# Questions Put to an Antibody on a tRNA Pseudouridine Synthase

What does the surface under this antibody offer? The patch is mixed: greasy spots sit among polar and charged residues, on helices, strands and the loops between them. It belongs to a tRNA pseudouridine synthase from Flavobacteriaceae, an enzyme that converts uridine to pseudouridine in tRNA; the sequence may be only one domain.

Target sequence: MACPEEVDLNHRLKTNKLRYFIELSYNGKNYHGWQIQPNAISIQEVLEQVLTTLLRTRIGVVGAGRTDAGVHATQIFAHFDSENSLDEKEFVYKLNSILPKTIVVANVSSV

Starting antibody, heavy-chain then light-chain variable domain: VH: EVKLLESGGGLVQPGGSQKLSCAASGFDFHLLFMSWVRQAPGKGLEWIGEIDPNGTLTNYTPSLKDKFIISRDNAKNTLYLQMSKVRSEDTALYYCARTGRYGLAYWGQGTTLTVSS VL: DIVMTQAAFSNPVTLGTSASISCRSSKSLVDFKGKTYLYWYLQKPGQSPQLLIYQNSNRFSGVPDRFSSSGSGTDFTLRISRVEAEDVGVYYCAQDLYLPYTFGGGTKLEIK

Co-folded model of the target and the binder:
């Protein structure tokens, strides 16, 4: 149950800004790269919207690196900033429940 | 060529139920959040809510939360808005829109719901 | 909820001159990284809304450069240089920094 709990989190705490790294992989067939393009769907657009929904405020994401993990998958490292601390394992679970099945988050970790 | 086409409007009696549809084409529907927005006659735009790509999570404008249910069928590239116990103030033009970093960049033509006895 | 406030009518303008449409938000639309999440939409008579400006400073694809947006924090202005007859309609500001997403009440552009 994400929505009511996310609203309650916004009212409870104000914390220092925290940077999180996120490690994800995706099947490139469905996407036109990382960067947001007006007429194409990108990983950045999808991830930003999922993060925004979960954190109930607009979240920008910055790519930090990319590797090709073989013919069928690409691995990406990115970071975002959050005003609230996250339970990293629970957040990975929430992300994967909402993201399209072609994107998998392996890890979220604080810096 | 992103296309969104709403349907299912029409005349409904107060207290009734209605389900609106939005057929999507020209993009990979299953990858994106989708929104519903309404516009009462002569009034402005009101965001109703959104649904995630998998249909796992919905968000609504709080005052509308108990009146509307957003769902999707990715096999049919279709977004839905289920309305219950409609009142005259629910008379409006209902739009579906693609939700993204650019805001609501792509809109359908809308379908009109008229609530009248 | 973030309240977006607009006057219902602009000052009437003569074709070929400039128009300005104001929008005020009840809370800053600037995130902690300095990005502004303010959007402008135009709804021409009988049409669906169309996106003009995203994130305050960017014109959406196909939007003429006579449209621009300025301001920061809570006060924003859409400026239309060389107003044309096809610019007639209702202009909405909107925000997507916080859920729920909200629109202003709309400002109707009037031609003298």
């Amino acid at each position: 149950m994400a929505c009511p709990e996310e609203v309650d989190l916004n009212h409870r705490l104000k914390t220092n800004k925290l940077r999180y790294f996120i490690e994800l992989s995706y099947n490139g067939k469905n996407y036109h790269g990382w960067q947001i393009q007006p007429n194409a769907i990108s990983i950045q657009e999808v991830l930003e919207q999922v993060l925004t929904t979960l954190l109930r405020t607009r979240i920008g994401v910055v790519g930090a690196g990319r590797t090709d993990a073989g013919v069928h998958a690409t691995q990406i490292f990115a970071h975002f900033d959050s005003e609230n601390s996250l339970d990293e394992k629970e957040f990975v679970y929430k992300l994967n429940s909402i993201l399209p099945k072609t994107i998998v988050v392996a890890n979220v970790s604080s810096v | 060529e992103v296309k969104l086409l709403e349907s299912g409007g029409g005349l409904v009696q107060p207290g009734g139920s209605q389900k609106l549809s939005c057929a999507a084409s020209g993009f990979d529907f299953h990858l994106l959040f989708m929104s519903w927005v309404r516009q009462a006659p002569g009034k402005g735009l009101e965001w109703i809510g959104e649904i995630d790509p998998n249909g796992t999570l919905t968000n609504y404008t709080p005052s509308l939360k108990d009146k509307f249910i957003i769902s999707r069928d990715n096999a049919k590239n279709t977004l839905y808005l289920q309305m219950s116990k409609v009142r005259s103030e629910d008379t409006a033009l209902y739009y579906c829109a693609r939700t993204g970093r650019y805001g609501l960049a792509y809109w359908g033509q809308g379908t009109t719901l008229t609530v009248s006895s | 909820d973030i309240v977006m406030t607009q006057a219902a009518f602009s000052n009437p303008v003569t074709l070929g001159t400039s128009a300005s449409i104001s929008c005020r938000s009840s809370k800053s639309l600037v995130d902690f990284k300095g990005k502004t999440y303010l959007y402008w939409y135009l709804q021409k008579p009988g049409q669906s809304p169309q996106l003009l400006i995203y994130q305050n400073s960017n014109r959406f694809s196909g939007v003429p450069d006579r449209f621009s947006s300025s301001g920061s924090g809570t006060d924003f202005t859409l400026r239309i240089s060389r107003v044309e007859a096809e610019d007639v309609g209702v202009y909405y500001c909107a925000q997507d920094l916080y859920l729920p997403y909200t629109f202003g009440g709309g400002t109707k552009l009037e031609i003298k």

Numbering runs sequentially along each chain. On the target, one helix presents Glu45, Gln49, Val50 and Thr53, and loops add Arg56, Arg58 and Pro100. Asp81, Ser82 and Glu83 bring negative charge. The binder reaches out with three loops per chain, H1 to H3 and L1 to L3. In the starting design, the running best for now, the model cannot settle where they go.

Every structure and every effect on binding described here is the output of a structure prediction model; none was measured in a laboratory.

## Heavy-chain F33D + light-chain F32S + D96I

What happens when two loop phenylalanines, in H1 and L1, become aspartate and serine, while an L3 aspartate becomes isoleucine? This mutant is a poorer predicted binder than the running best, which stays. Neither version has a reliably placed interface, so no contacts can explain the drop or divide the blame among the three replacements.

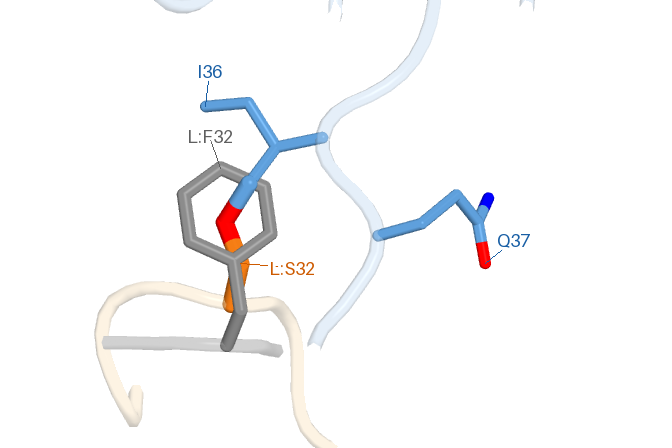
Light-chain F32S, with the old binder laid onto the new pose: old side chain gray, new one orange, target residues Ile36 and Gln37 blue. Here and below, any dashes link polar atoms that lie close in one sampled model; the text follows the consensus of the predictions, so the two can differ.

## Light-chain K33N

What if the L1 lysine at position 33 gives up its positive charge for a neutral asparagine? The replacement is predicted to be tolerated, with essentially no change, and the running best is kept. The position of this residue against the target is uncertain both before and after, so the contacts say nothing about why.

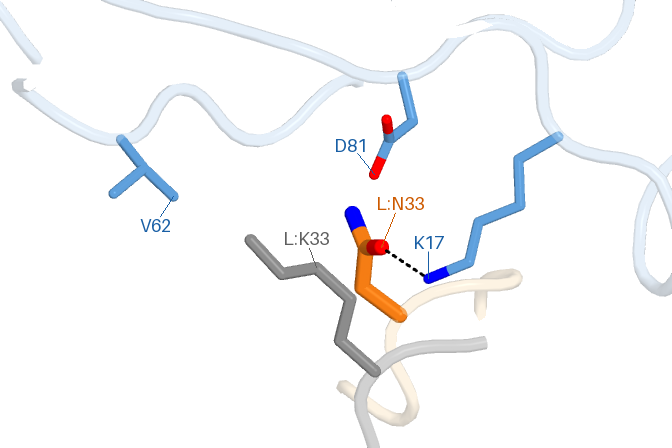
Light-chain K33N, with the target's Lys17, Val62 and Asp81.

## Light-chain F32L + Y37Q

Can L1 work with two aromatics fewer, leucine at 32 and glutamine at 37? The modelled interface improves greatly, and this mutant becomes the running best. The old residues had no dependable placement. Now Leu32 makes a backbone hydrogen bond to the target's Lys17 and lies against Asp81, Ser82 and Glu83, while Gln37 rests on Arg58. Perhaps a polar side chain suits that arginine, but the two replacements share the credit.

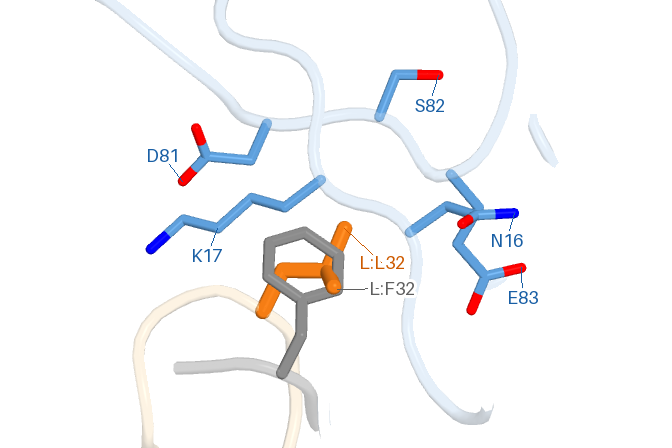
Light-chain F32L, with the target's Asn16, Lys17, Asp81, Ser82 and Glu83.

## Heavy-chain P53W + light-chain L97I

Does H2 want a large aromatic at 53, and L3 a branched isoleucine at 97? This mutant is a far poorer predicted binder, so the running best remains. There, Pro53 touches the target's Pro100, and Leu97 makes backbone hydrogen bonds to Thr57 and Arg58. Neither new residue finds a trustworthy position. Tryptophan's bulk may be a burden, though the pair cannot be separated.

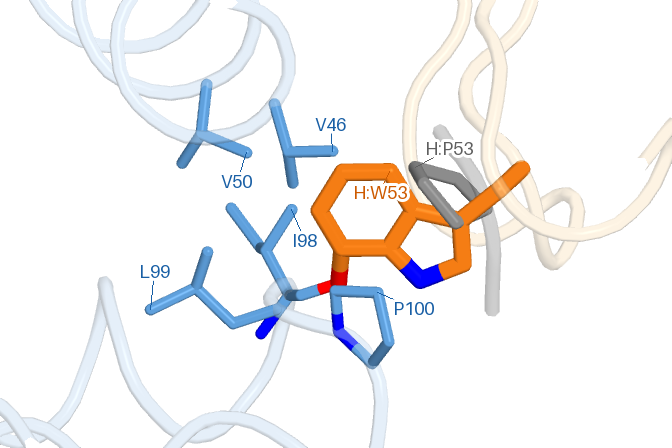
Heavy-chain P53W, with the target's Val46, Val50, Ile98, Leu99 and Pro100.

## Heavy-chain L57I + light-chain L99R

What follows if H2 swaps leucine for isoleucine at 57 and L3 gains an arginine at 99? The pair is predicted to be severely damaging and is not carried forward. Leu57 covers the target's Thr53 and Ile98; Ile57 keeps only Ile98. Leu99 has a backbone pairing with Arg56 and rests on it, whereas Arg99 merely grazes Gln49, Thr52 and Arg56. Like charges at 99 and Arg56 are a likely irritant. New hydrogen bonds to Arg58 from heavy-chain Arg101 and light-chain Tyr39 do not rescue the prediction.

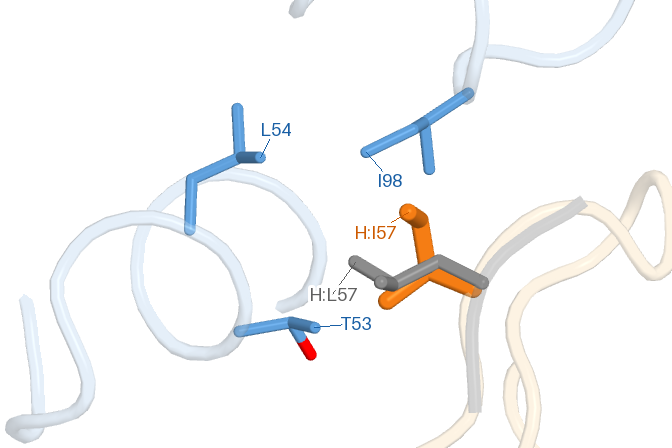
Heavy-chain L57I, with the target's Thr53, Leu54 and Ile98.

## Heavy-chain L32F + F33W

Will larger aromatics in H1 cover more of the target? The modelled interface deteriorates sharply, and the running best stands. In it, Leu32 sits against the target's Ile41, and Phe33 against Gln49, Val50 and Thr53. Both replacements lose any confident placement. Tryptophan may simply be too big for position 33, but Phe32 changes at the same time.

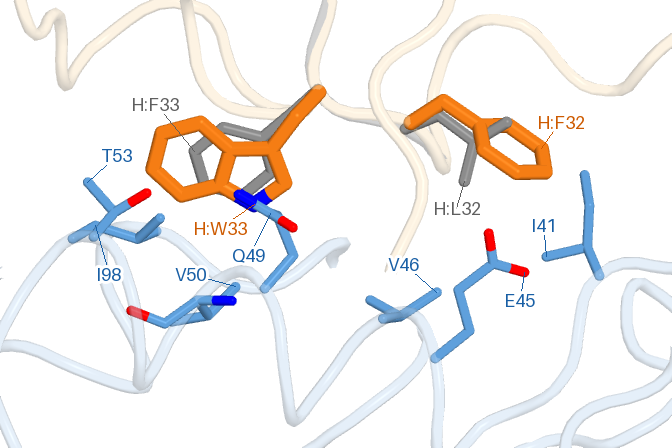
Heavy-chain L32F + F33W, laid onto the earlier design's pose, with the target's Ile41, Glu45, Val46, Gln49, Val50, Thr53 and Ile98.

## Light-chain Y98K + L99Y

What if L3 offers a lysine at 98 and a tyrosine at 99? This mutant is a better predicted binder and becomes the running best. Tyr98 had rested on the target's Thr57 and hydrogen-bonded to Glu83; Lys98 keeps touching Thr57, adds a hydrogen bond to it, and forms a salt bridge with Glu83. Tyr99 gives up Leu99's backbone pairing with Arg56 but spreads over Thr52, Thr53 and Arg56. Opposite charges at 98 and Glu83 plausibly help, although the gain belongs to the pair.

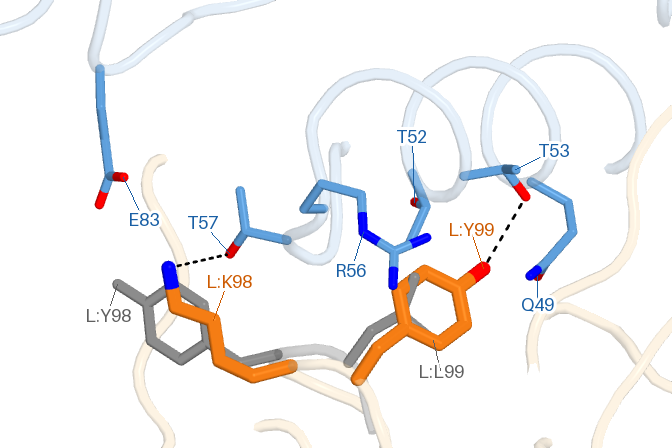
Light-chain Y98K + L99Y, with the target's Gln49, Thr52, Thr53, Arg56, Thr57 and Glu83.

## Heavy-chain L31T + D52E + light-chain L32D

How does the site respond to a smaller, polar threonine in H1, a longer acid in H2 and a new acid in L1? The trio is predicted to be highly damaging, and the running best is retained. Leu31 covers the target's Tyr31, Ile41 and Pro100, Asp52 touches Ile98, and light-chain Leu32 lies along Asp81, Ser82 and Glu83. None of the replacements is placed with confidence. An aspartate at light-chain 32 would probably meet repulsion from Asp81 and Glu83, but its share of the loss is unknown.

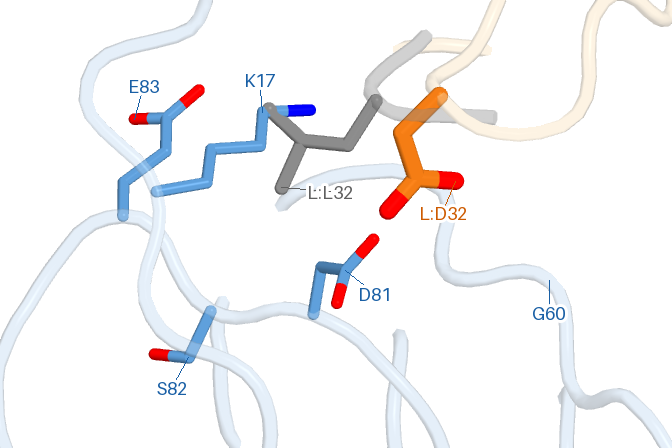
Light-chain L32D, with the target's Lys17, Gly60, Asp81, Ser82 and Glu83.

## Heavy-chain N54V + light-chain L32H + K98S

Could valine serve in H2, histidine in L1 and serine in L3? Together they make a far poorer predicted binder, so nothing changes in the running best. Asn54's side chain had hydrogen-bonded to the backbone of the target's Ile98 and Leu99; Val54 only touches Ile98. His32 moves to Lys17 and Ile59, leaving the acidic stretch. Ser98 grazes Arg56 and, being uncharged, cannot replace the lysine's salt bridge with Glu83. That is one likely cost among three.

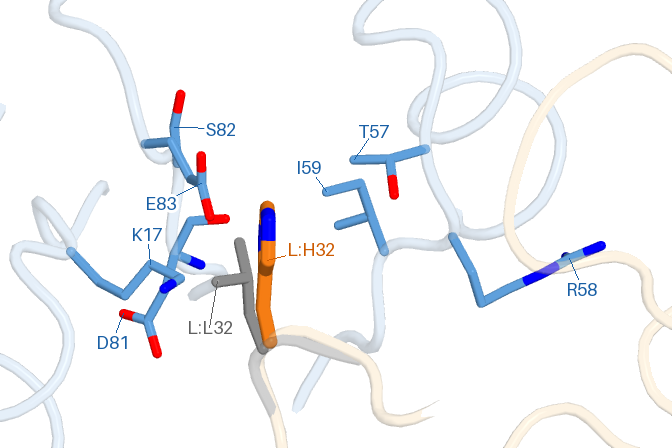
Light-chain L32H, with the target's Lys17, Thr57, Arg58, Ile59, Asp81, Ser82 and Glu83.

## Heavy-chain P53L

What does leucine do in H2 where proline stands? This single replacement is predicted to be advantageous, and the mutant becomes the running best. Leu53 still rests on the target's Pro100, perhaps well matched as one greasy surface to another. Elsewhere the accounts are mixed: heavy-chain Asn59 gains a hydrogen bond to Thr53, while light-chain Lys98 loses its hydrogen bond to Thr57. The contacts explain the improvement only in part.

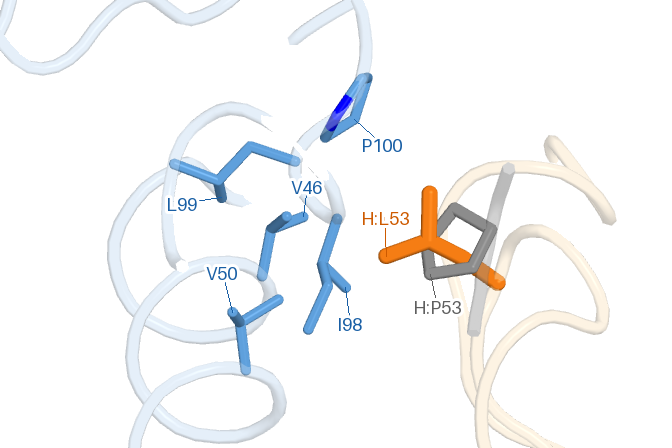
Heavy-chain P53L, with the target's Val46, Val50, Ile98, Leu99 and Pro100.

## Heavy-chain N59G + Y102S + light-chain Y101I

How much rests on three polar or aromatic side chains, in H2, H3 and L3? With glycine, serine and isoleucine in their places, the modelled interface deteriorates severely, and the running best holds. Asn59 had hydrogen-bonded to the target's Thr53 and Arg56, Tyr102 had covered Ile36, Gln37 and Pro38, and light-chain Tyr101 had hydrogen-bonded to Arg58. The new residues have no reliable position. Glycine has no side chain with which to replace Asn59's hydrogen bonds, but the individual costs stay hidden.

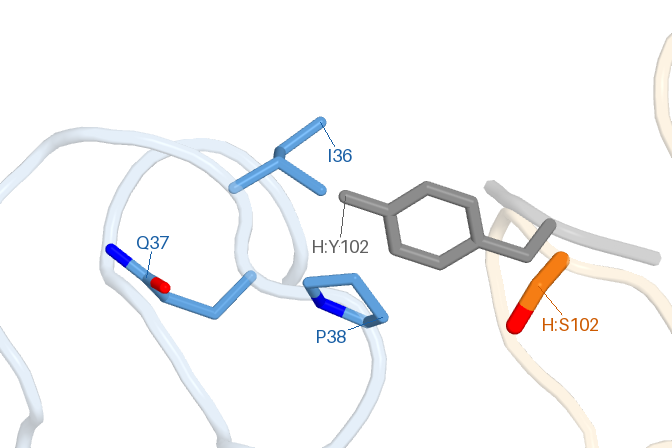
Heavy-chain Y102S, with the target's Ile36, Gln37 and Pro38.

## Heavy-chain F33A + R101Y + light-chain K33N

What if H1 shrinks to alanine, H3 trades arginine for tyrosine, and L1 again tries asparagine? This mutant is a better predicted binder and becomes the running best. Ala33 keeps the backbone hydrogen bond to the target's Gln49. Tyr101 loses Arg101's salt bridge with Glu48 but touches Ile36 and Glu45 and makes backbone hydrogen bonds to Glu45 and Arg58. Light-chain Asn33 gives up a salt bridge with Asp81 for a hydrogen bond to Gly60's backbone; losing a positive charge near Arg19 may compensate. No replacement can claim the gain alone.

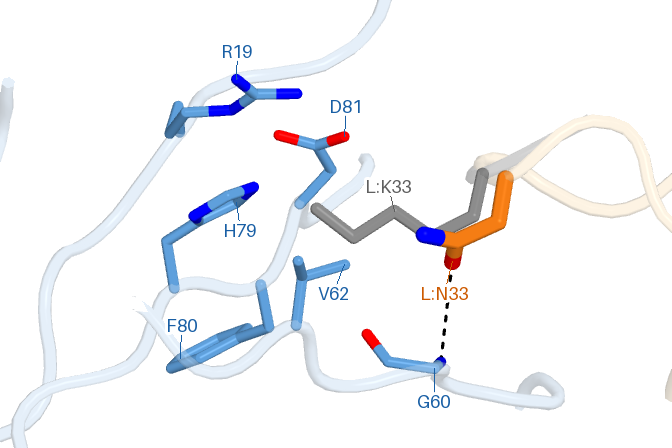
Light-chain K33N, with the target's Arg19, Gly60, Val62, His79, Phe80 and Asp81.

## Heavy-chain F27Y + L32Q + Y101Q

Can H1 and H3 become more polar here? The trio is a poorer predicted binder, and the running best is unchanged. Phe27 had rested on the target's Ile41, but Tyr27 holds no steady contact. Gln32 only skims Ile41 and Glu45, plausibly because a polar side chain suits the isoleucine less than leucine does. Gln101 still touches Ile36 and Glu45, without Tyr101's backbone hydrogen bonds.

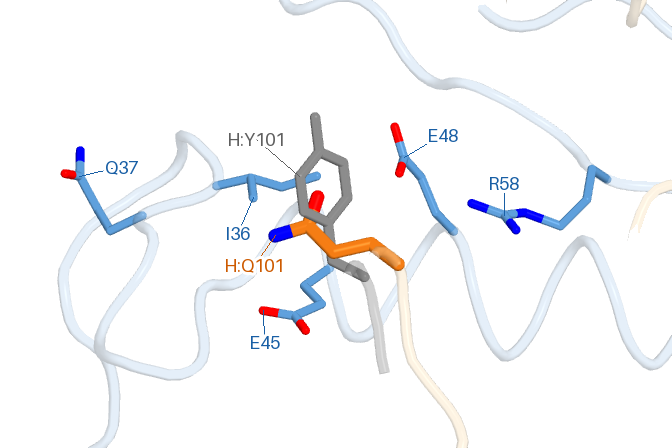
Heavy-chain Y101Q, with the target's Ile36, Gln37, Glu45, Glu48 and Arg58.

## Heavy-chain Y101R + light-chain L32T

Is arginine worth restoring in H3, with a small threonine in L1? The pair is predicted to be damaging, and the running best stays. Arg101 gains a salt bridge with the target's Glu48 but loses Glu45 and the backbone hydrogen bonds. Thr32 keeps Lys17 and Asp81 yet drops Ser82, Glu83 and the backbone hydrogen bond to Lys17. Its smaller side chain probably covers less, though the two effects are entangled.

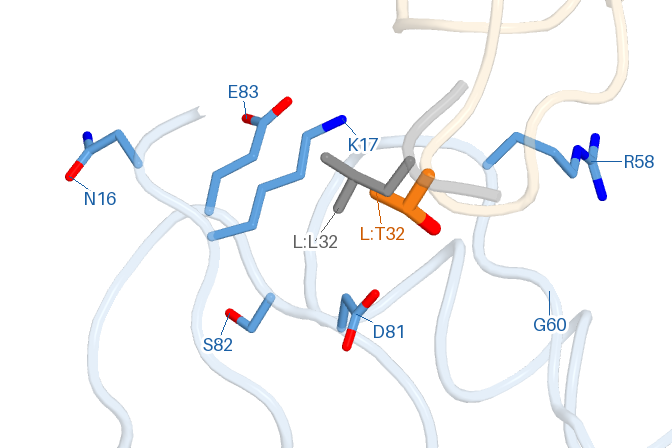
Light-chain L32T, with the target's Asn16, Lys17, Arg58, Gly60, Asp81, Ser82 and Glu83.

## Heavy-chain L32Y + Y102Q

What if tyrosine enters H1 at 32 while H3 loses one at 102? The pair is predicted to be tolerated, leaving binding about level, and the running best is not replaced. Tyr32 keeps the target's Ile41 but loses Glu45; Gln102 retains only a glancing touch on Pro38. Small gains, such as Leu53 reaching Val50, may offset this, but the contacts do not settle it.

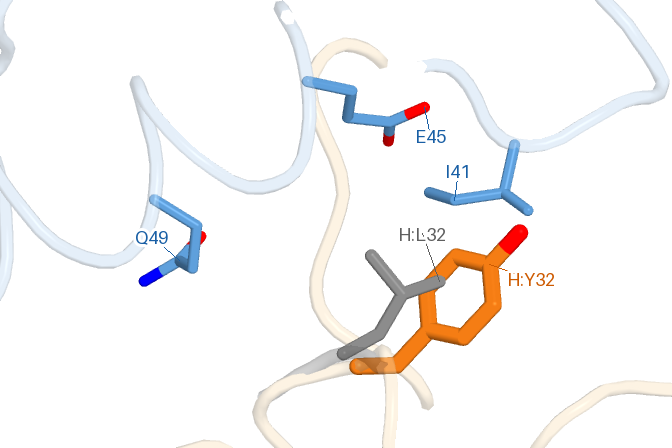
Heavy-chain L32Y, with the target's Ile41, Glu45 and Gln49.

## The Design That Stands

The overall best combines heavy-chain F33A + P53L + R101Y with light-chain F32L + K33N + Y37Q + Y98K + L99Y, and it is a far better predicted binder than the start.

Final antibody, heavy-chain then light-chain variable domain: VH: EVKLLESGGGLVQPGGSQKLSCAASGFDFHLLAMSWVRQAPGKGLEWIGEIDLNGTLTNYTPSLKDKFIISRDNAKNTLYLQMSKVRSEDTALYYCARTGYYGLAYWGQGTTLTVSS VL: DIVMTQAAFSNPVTLGTSASISCRSSKSLVDLNGKTQLYWYLQKPGQSPQLLIYQNSNRFSGVPDRFSSSGSGTDFTLRISRVEAEDVGVYYCAQDLKYPYTFGGGTKLEIK

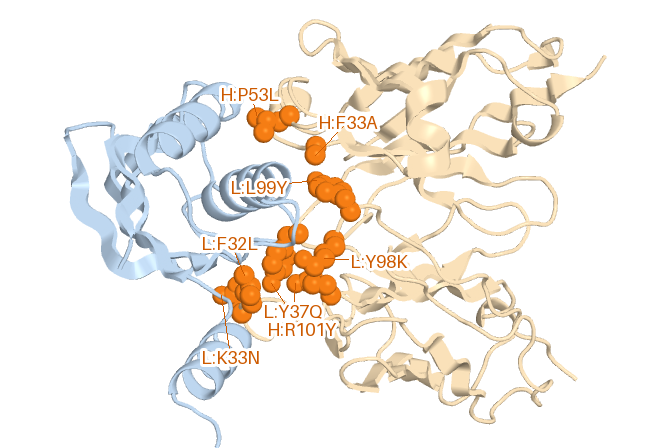
The whole final complex, target pale blue and binder pale orange, with side chains that differ from the start as orange spheres.

## What This Target Wants from a Binder

What, then, do the predictions favor? On the heavy chain, greasy side chains at 27, 31, 53 and 57 facing the target's Ile41, Ile98 and Pro100. Only P53L is isolated as a gain. Leucine also serves at 32; glutamine there sits in a poorer mutant, tyrosine in a tolerated one. Alanine at 33 appears in an improved design, tryptophan in a much poorer one. Asparagines at 54 and 59 supply hydrogen bonds, and tyrosine at 101 outlasts glutamine and arginine, each tested in company. Tyr102 covers a broad patch, but its need is unsettled.

On the light chain, the predictions favor leucine at 32 beside Asp81 and Glu83, lysine at 98 for Glu83, and tyrosine at 99 over Thr53 and Arg56. Asparagine at 33 is acceptable, while Gln37, Tyr39 and Asp96 gather around Arg58.

What is best avoided? Probably an acid at light-chain 32, a positive charge at light-chain 99, and tryptophan at heavy-chain 33 or 53. Each of these warnings comes from a combined mutant, so each remains a suspicion worth testing alone.